# Nanobody substitutions against a Sinomonas PqqD family protein

Target, a PqqD family protein from Sinomonas: MMPIWRRSGLVAEVLGDGGESVALLNLRANRPIVLKGSAMVIWSLVDGVRTDGDILAELRDEYGTEAPPDLEAQLAAFLGQLAEQGLVEAVPAETVEPEAAR

Starting nanobody, numbered sequentially like the target: QVQLQESGGGLVQAGDSLRLSCAASGRTINLTVLGWFRQAPGKEREFVAGITRFAGRTHYADFVKGRFTISRDNVKNTVYLQMNSLKPEDTAVYYCAAGRSARDRYSPENYAYWGQGTQVTVSS

Co-folded model of the target and the binder:
């Protein structure tokens, strides 16, 4: 809900088949992963600026009224899976609030 | 880097059709929306049509709904604008654009990449 999500600095990516897939490789691992469909959309939205809430909002706008009702849970699970694979990382909220409180 | 190249513009008569094409190349993985804008002389650049990259949802400005159809060919990394029943007020330079956010798809500020434009001129 609150963390900023960014791509790991040790990930190589190769765009596949007409831009409909992406192959990702954590440079410290021997196992590539291929993302398609909504997984590619989520990857494209992980940019080191967006929170999971921001990513969720983009997905809802992408799908409109066809968005599944459990989209938030699916997003959280998928980001967790990418993090387990060393492809993305959450940045703690404290490190991304530079503006001083009053 | 992403490059966008439009083609298909020209001079036509009112009532005619044209199909514009926009070929995308480079690192397109971070794009979530592709769209068409137009700019007539002395006017601000305005949204015409957009398509979300993954779900393929389309959206149209009110003034072109029903006459224009946006579509895509993901194999060719190309998006199209079919323009039917053209009117003299459709005369403009048409720009292909690509952005990272489907939110605020009407705003040129949401689009990070732009083509050079293709002229469409509709005579009466």
């Amino acid at each position: 809900m609150m963390p900023i999500w960014r791509r790991s600095g040790l990930v190589a990516e190769v765009l596949g088949d007409g831009g409909e897939s992406v192959a990702l490789l954590n440079l410290r691992a021997n196992r590539p992963i291929v993302l398609k469909g909504s997984a590619m959309v989520i990857w494209s939205l992980v940019d080191g600026v967006r929170t999971d809430g921001d990513i969720l909002a983009e997905l809802r706008d992408e799908y409109g009224t066809e968005a599944p009702p459990d989209l938030e849970a699916q997003l959280a699970a998928f980001l967790g899976q990418l993090a387990e694979q060393g492809l993305v990382e959450a940045v703690p909220a404290e490190t991304v609030e530079p503006e001083a409180a009053r | 880097q992403v490059q966008l190249q439009e083609s298909g513009g020209g001079l036509v008569q009112a009532g005619d059709s044209l199909r514009l094409s926009c070929a995308a190349s480079g690192r397109t993985i971070n794009l979530t929306v592709l769209g068409w804008f137009r700019q007539a002389p002395g006017k601000e650049r305005e949204f015409v049509a957009g398509i979300t990259r993954f779900a393929g949802r389309t959206h149209y400005a009110d003034f072109v709904k029903g006459r224009f159809t946006i579509s895509r060919d993901n194999v060719k990394n190309t998006v199209y604008l079919q323009m039917n029943s053209l009117k003299p007020e459709d005369t403009a330079v048409y720009y292909c654009a690509a952005g990272r956010s489907a939110r605020d798809r009407y705003s040129p500020e949401n689009y990070a990449y732009w083509g050079q434009g293709t002229q469409v001129t509709v005579s009466s």

All structures and binding effects here are model predictions, and experiments might show otherwise.

Round 1. R103Y changed CDR3 of the starting design, which had no reliable docking arrangement and hence no assignable contacts. Predicted affinity decreased, and the start remained the parent. The variant could not be placed reliably either, leaving the decline unexplained.

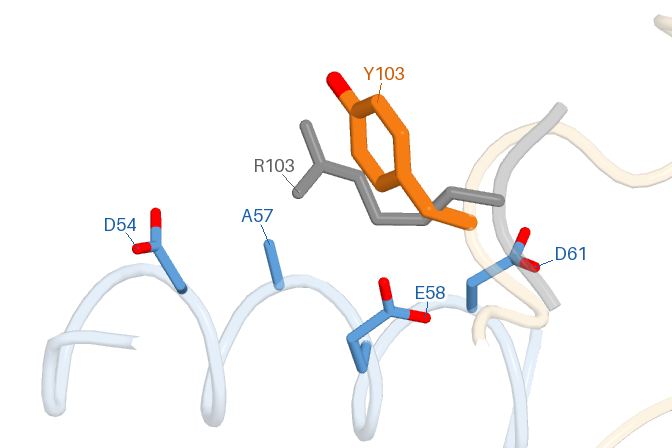
R103Y near target A57, E58 and D61, with the old side chain gray, the new one orange and target residues blue. The close-ups each come from a single predicted structure, whose polar contacts are dashed; some don't hold up in repeat predictions, and the text doesn't count them.

Round 2. T32L/A55G altered CDR1 and CDR2, where neither original residue had a known partner. The pair was predicted to be tolerated, without benefit, and was not kept. The binding geometry remained unresolved.

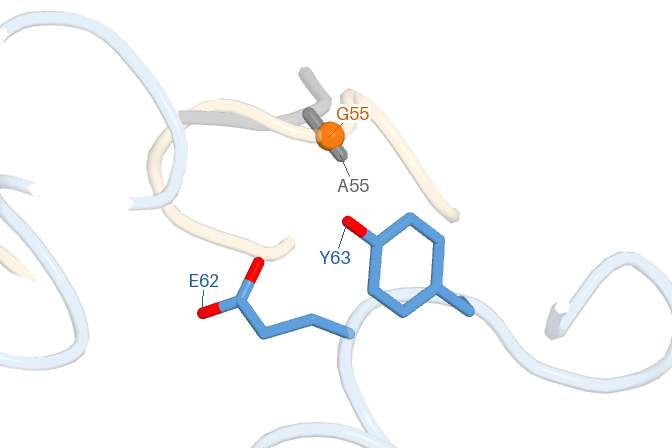
A55G beside target E62 and Y63.

Round 3. F54W/R103I replaced a CDR2 phenylalanine and a CDR3 arginine, again with no established contacts. This was predicted to be advantageous and became the parent. A defined interface emerged, with W54 lying against target M40, V41, S44 and E62 and hydrogen bonding to S44 and, through its backbone, E62. I103 rested on target A57, E58 and D61. Both probably supplied useful nonpolar surface, although their contributions were not separated.

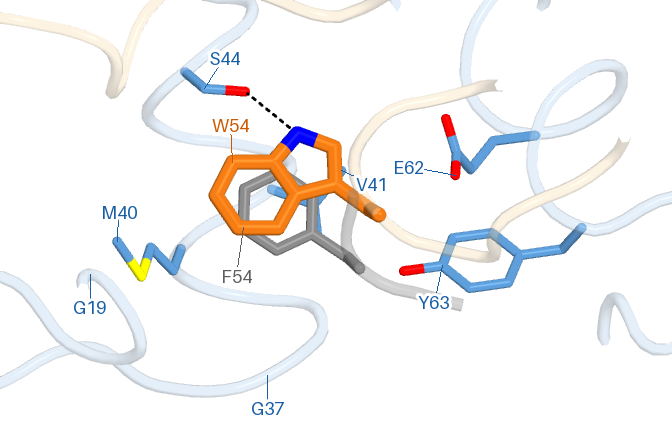
F54W among target M40, V41, S44 and E62.

Round 4. N30D/R53T changed a CDR1 asparagine that hydrogen bonded to target R7 and a CDR2 arginine that grazed target E62. Predicted affinity fell, so the parent stayed. The variant had no dependable placement. Aspartate might seem suited to R7, but both substitutions made the binder more negative, perhaps a drawback against this acidic target.

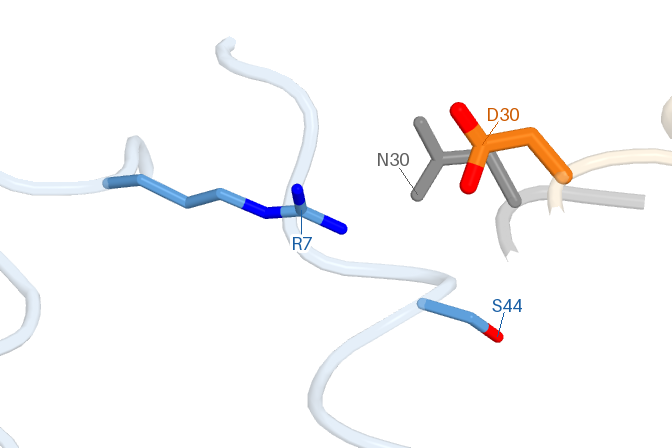
N30D with target R7 and S44.

Round 5. G56F/R57I changed neighboring CDR2 residues. G56 lightly touched target E62, while R57 lay against target E62 and Y63 and hydrogen bonded to the D61 backbone. The pair was predicted to be severely damaging and was dropped. No reliable complex remained. Phenylalanine may have strained a loop shaped by glycine, and isoleucine could not supply arginine's side-chain hydrogen bond.

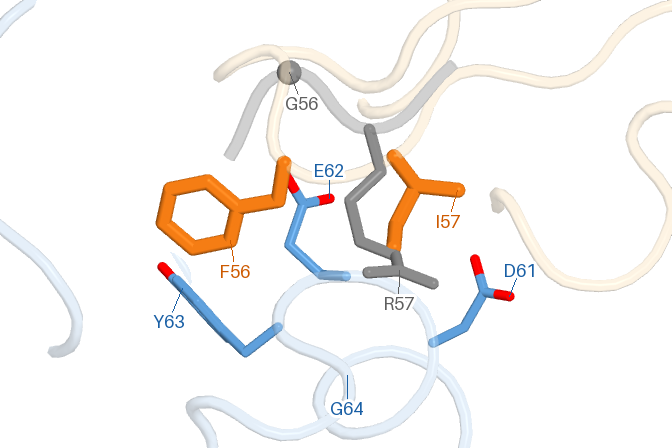
G56F/R57I laid onto the parent's pose, near target D61, E62 and Y63.

Round 6. G56S/I103H replaced the same glycine beside target E62 and the isoleucine resting on target A57, E58 and D61. A decrease in predicted affinity left the parent in place. Docking again became uncertain. Lost glycine flexibility or a more polar residue at 103 could each have been responsible.

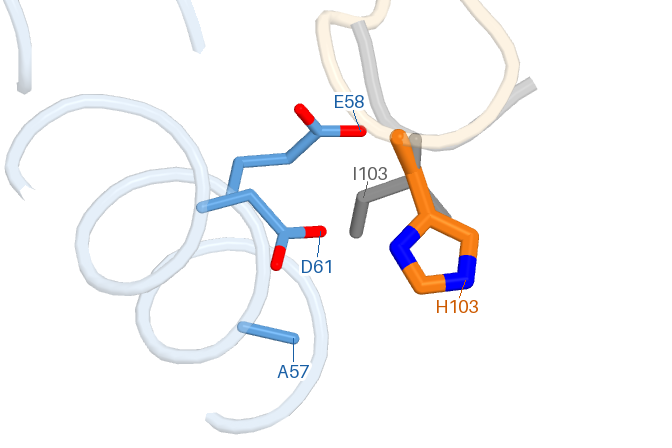
I103H near target A57, E58 and D61.

Round 7. I29L/T52V changed a CDR1 residue nestled against target L15, V22 and M40 and a CDR2 residue that touched and hydrogen bonded to target E62. Predicted affinity was essentially unchanged, and the pair was not adopted. The binder shifted, leaving L29 only brushing target R7 and V52 brushing E62. W54 lost its hydrogen bonds to target S44 and E62, and A55 its backbone bond to E62. The contacts did not explain why these losses cost so little.

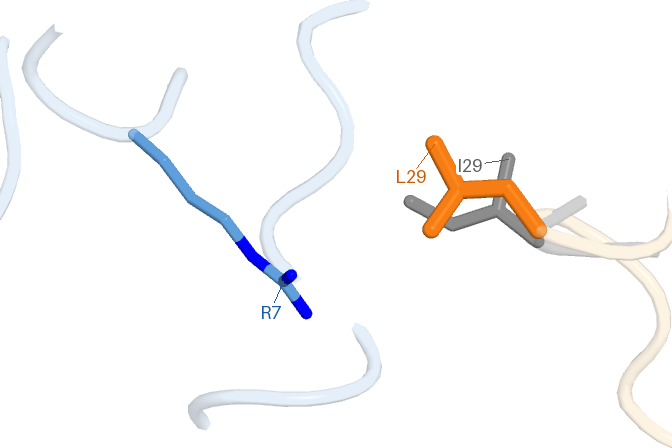
I29L near target R7, with the old binder laid onto the new pose.

Round 8. R57H alone replaced the arginine that contacted target E62, Y63 and the D61 backbone. Predicted affinity dropped sharply, and the parent was retained. The model could no longer settle on a complex. Histidine is shorter and mostly uncharged, so this parent probably relied on arginine's reach or charge.

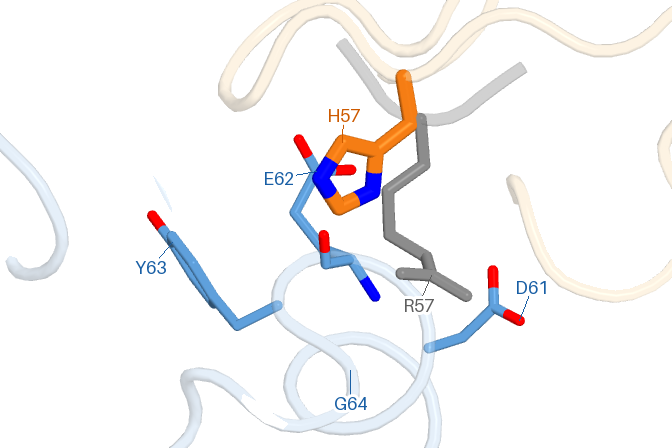
R57H beside target D61, E62 and Y63.

Round 9. A55L enlarged a CDR2 residue that touched target E62 and Y63 and bonded to E62 through its backbone. The substitution was predicted to be strongly advantageous and was carried forward. L55 reached target G37 and V41 while still touching E62. I29 gained contact with target E13, and W54 with target L15 and E20, although W54 gave up its hydrogen bonds to S44 and E62. Better coverage of the nonpolar helix surface around V41 likely outweighed those losses.

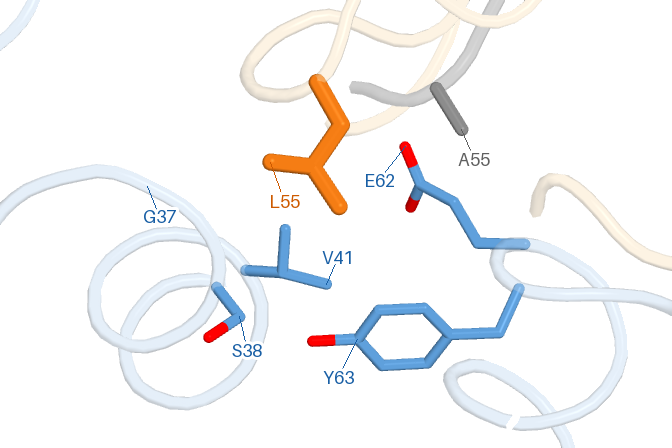
A55L among target G37, V41, E62 and Y63.

Round 10. T52N/L55Y replaced the threonine bonded to target E62 and the leucine covering target G37, V41 and E62. This was predicted to be highly damaging, and the parent stood. The variant lacked a credible binding arrangement. Tyrosine may have been too bulky for leucine's space, though asparagine could also have disturbed the fit at E62.

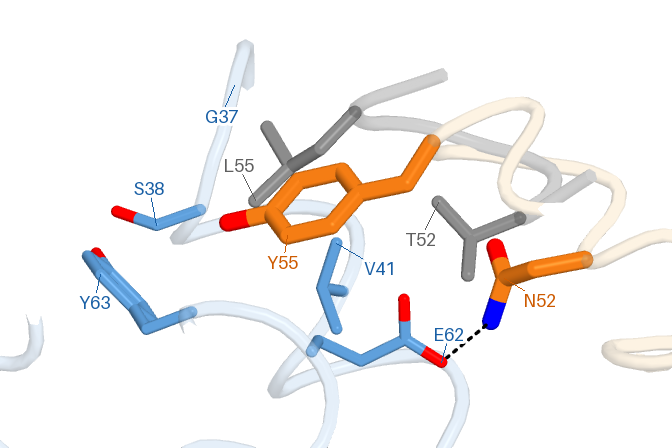
T52N/L55Y near target G37, V41 and E62.

Round 11. W54H/R57Y changed the tryptophan lying against target L15, E20, M40 and V41 and the arginine that touched target E62 and now formed a salt bridge with E66. Predicted affinity decreased greatly, so neither was kept. No trustworthy placement was found. A smaller, more polar ring at 54 and lost charge at 57 were both plausible causes.

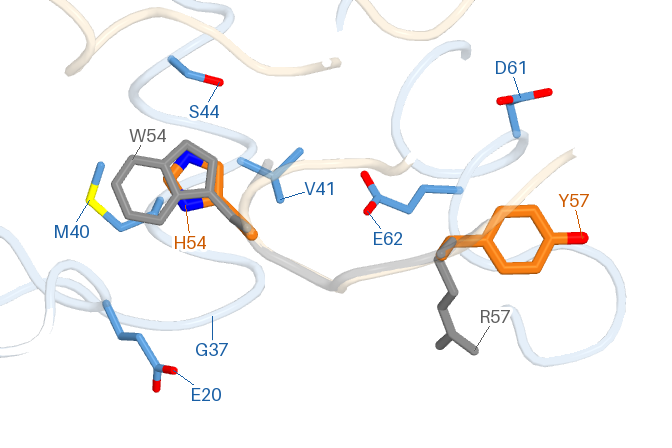
W54H/R57Y laid onto the parent's pose, near target E20, M40, V41 and E62.

Round 12. T32I/A102Y changed a CDR1 threonine touching target L45 and a CDR3 alanine whose backbone bonded to target E58. Predicted affinity increased, making this the new parent. I32 stayed against L45, while Y102 kept the backbone bond and added contact with target D61 and E62. The I29 backbone and W54 both gained hydrogen bonds to target S44, though W54 left L15. A more hydrophobic partner for L45 and broader helix coverage by tyrosine may both have helped.

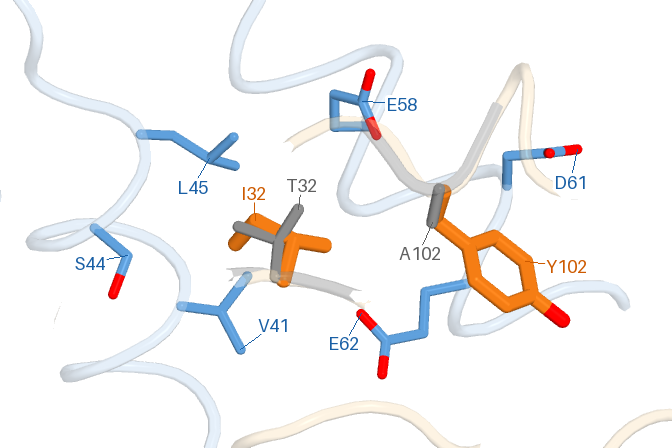
T32I/A102Y with target L45, E58, D61 and E62.

Round 13. L31I/R57H replaced a CDR1 leucine grazing target S44 and the arginine that touched target E62, bonded to the Y63 backbone and paired with E66. The combination was predicted to be tolerated but brought no gain, so the parent stayed. I31 remained marginal, while H57 touched and hydrogen bonded to E62. I32 gained contact with target S44, and W54 with L15. Unlike in round 8, an interface strengthened elsewhere may have made arginine dispensable, although compensation by L31I could not be excluded.

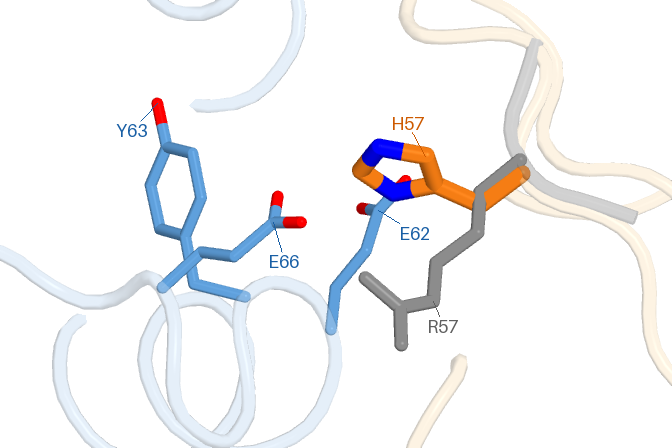
R57H with target E62, Y63 and E66.

Round 14. I32V/R100L shortened the residue against target L45 and replaced a CDR3 arginine. R100 formed a salt bridge with target D47 and bonded to the S44 backbone, while its own backbone bonded to target R50, a nearby like charge. Predicted affinity fell steeply, and the pair was discarded. V32 only skimmed S44 and L45, and L100 retained just the R50 bond. Backbone hydrogen bonds between I29 and target S44 and from R53 to the target G19 backbone disappeared too. These losses apparently outweighed relief of the repulsion, a new salt bridge from R57 to target E62, and Y102's new contacts with target V41 and L45.

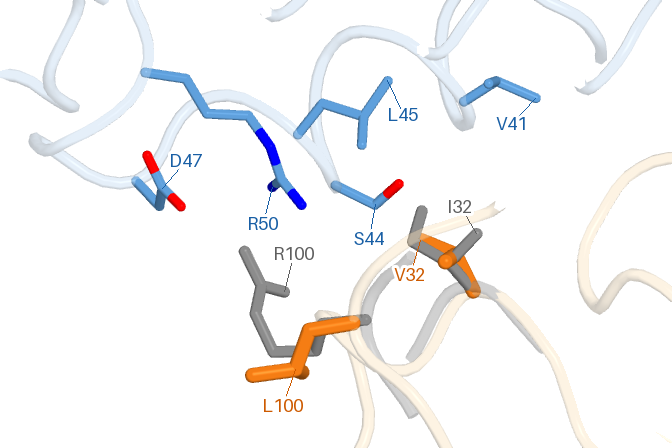
I32V/R100L near target S44, L45, D47 and R50.

Round 15. W54F restored the original residue in place of a tryptophan that covered target E20, V22, M40 and V41 and hydrogen bonded to S44. The reversal was predicted to be very damaging and was not retained. F54 instead sat against target G37, S38, V41, E62 and Y63. L55 lost G37 and V41 while gaining a backbone bond to E62, and framework N74 lost target G19. The smaller ring seemingly moved into leucine's site. Since round 9 had improved without the S44 bond, tryptophan's size and shape probably mattered beyond that bond.

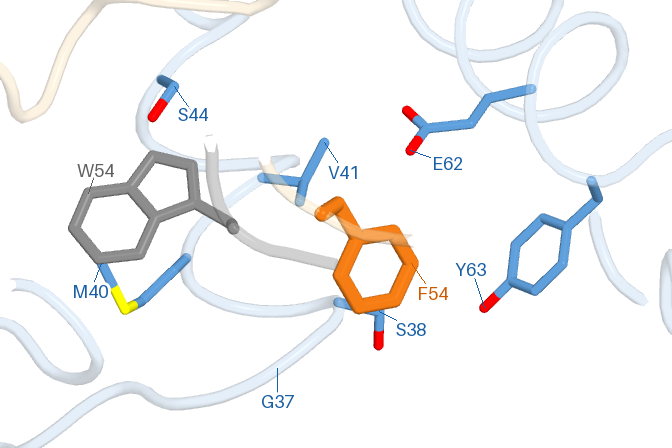
W54F among target G37, M40, V41, S44 and Y63.

Round 16. D104R reversed the charge of a CDR3 residue with no persistent target contact. Predicted affinity held about level, and the parent was unchanged. R104 found no steady partner either, suggesting that added positive charge offered little away from the interface.

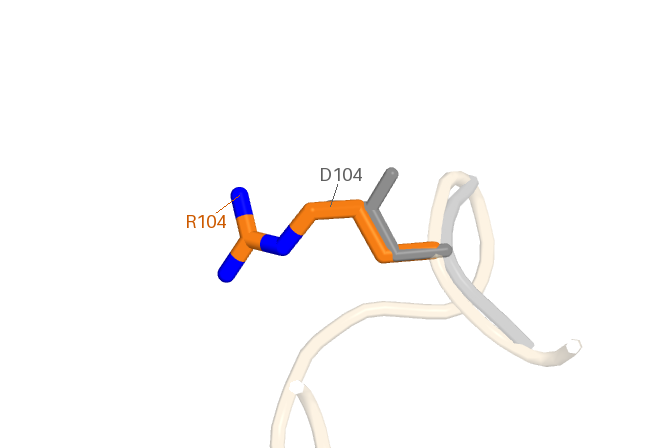
D104R, with no target residue close enough to be drawn.

Round 17. I32P replaced the isoleucine against target L45. A large decrease in predicted affinity ruled it out. P32 made only glancing contact with target S44 and L45. As in round 14, the bonds from I29 to target S44 and R53 to target G19 vanished, and here W54 also left target E20. Proline's short reach and constrained backbone probably unsettled CDR1 and the adjoining loop.

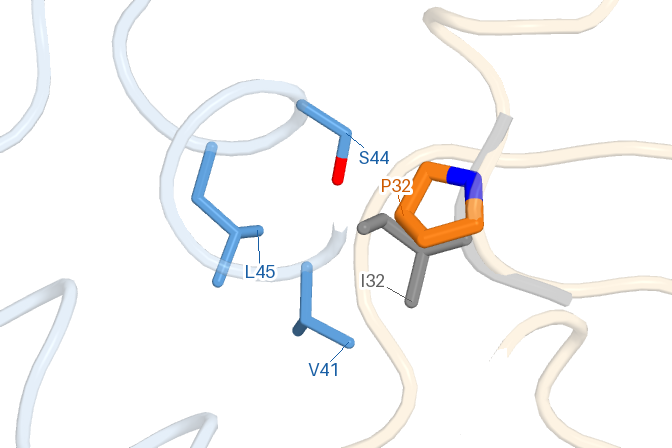
I32P beside target V41, S44 and L45.

The best design came from round 12 and carried T32I/F54W/A55L/A102Y/R103I. It had a confidently modelled interface and far higher predicted affinity than the start.

Final sequence: QVQLQESGGGLVQAGDSLRLSCAASGRTINLIVLGWFRQAPGKEREFVAGITRWLGRTHYADFVKGRFTISRDNVKNTVYLQMNSLKPEDTAVYYCAAGRSYIDRYSPENYAYWGQGTQVTVSS

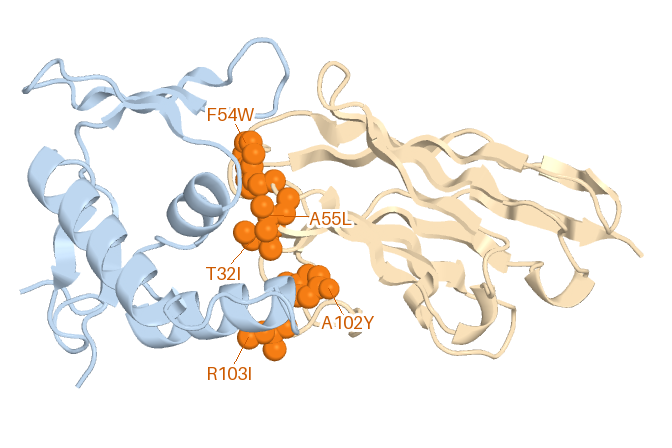
The final complex, with the target pale blue, the binder pale orange and side chains differing from the start as orange spheres.

Overall, the predictions favored closely fitted hydrophobic side chains over the target's G37 to L45 region. The clearest evidence supported tryptophan at binder position 54, spanning target V22, M40 and V41, and leucine at 55, covering G37 and V41. Isoleucine at 32 suited target L45, while Y102 and I103 covered the helix from A57 to E62, although these three were introduced alongside other substitutions.

Polar contacts surrounded this core in the model. Binder R100 paired with target D47, R105 with D61, R27 with E13 and R57 with E66, while N30 bonded to R7 and T52 to E62. Of these arginines, only R57 was tested alone, and its importance appeared to depend on the surrounding sequence.

The predictions argued against smaller rings at 54 and proline at 32. Combinations that replaced G56, put tyrosine at 55 or removed R100 also fared poorly, with individual blame uncertain. Positive charge appeared worth keeping where it met an acidic partner, but adding it at 104 brought no predicted gain.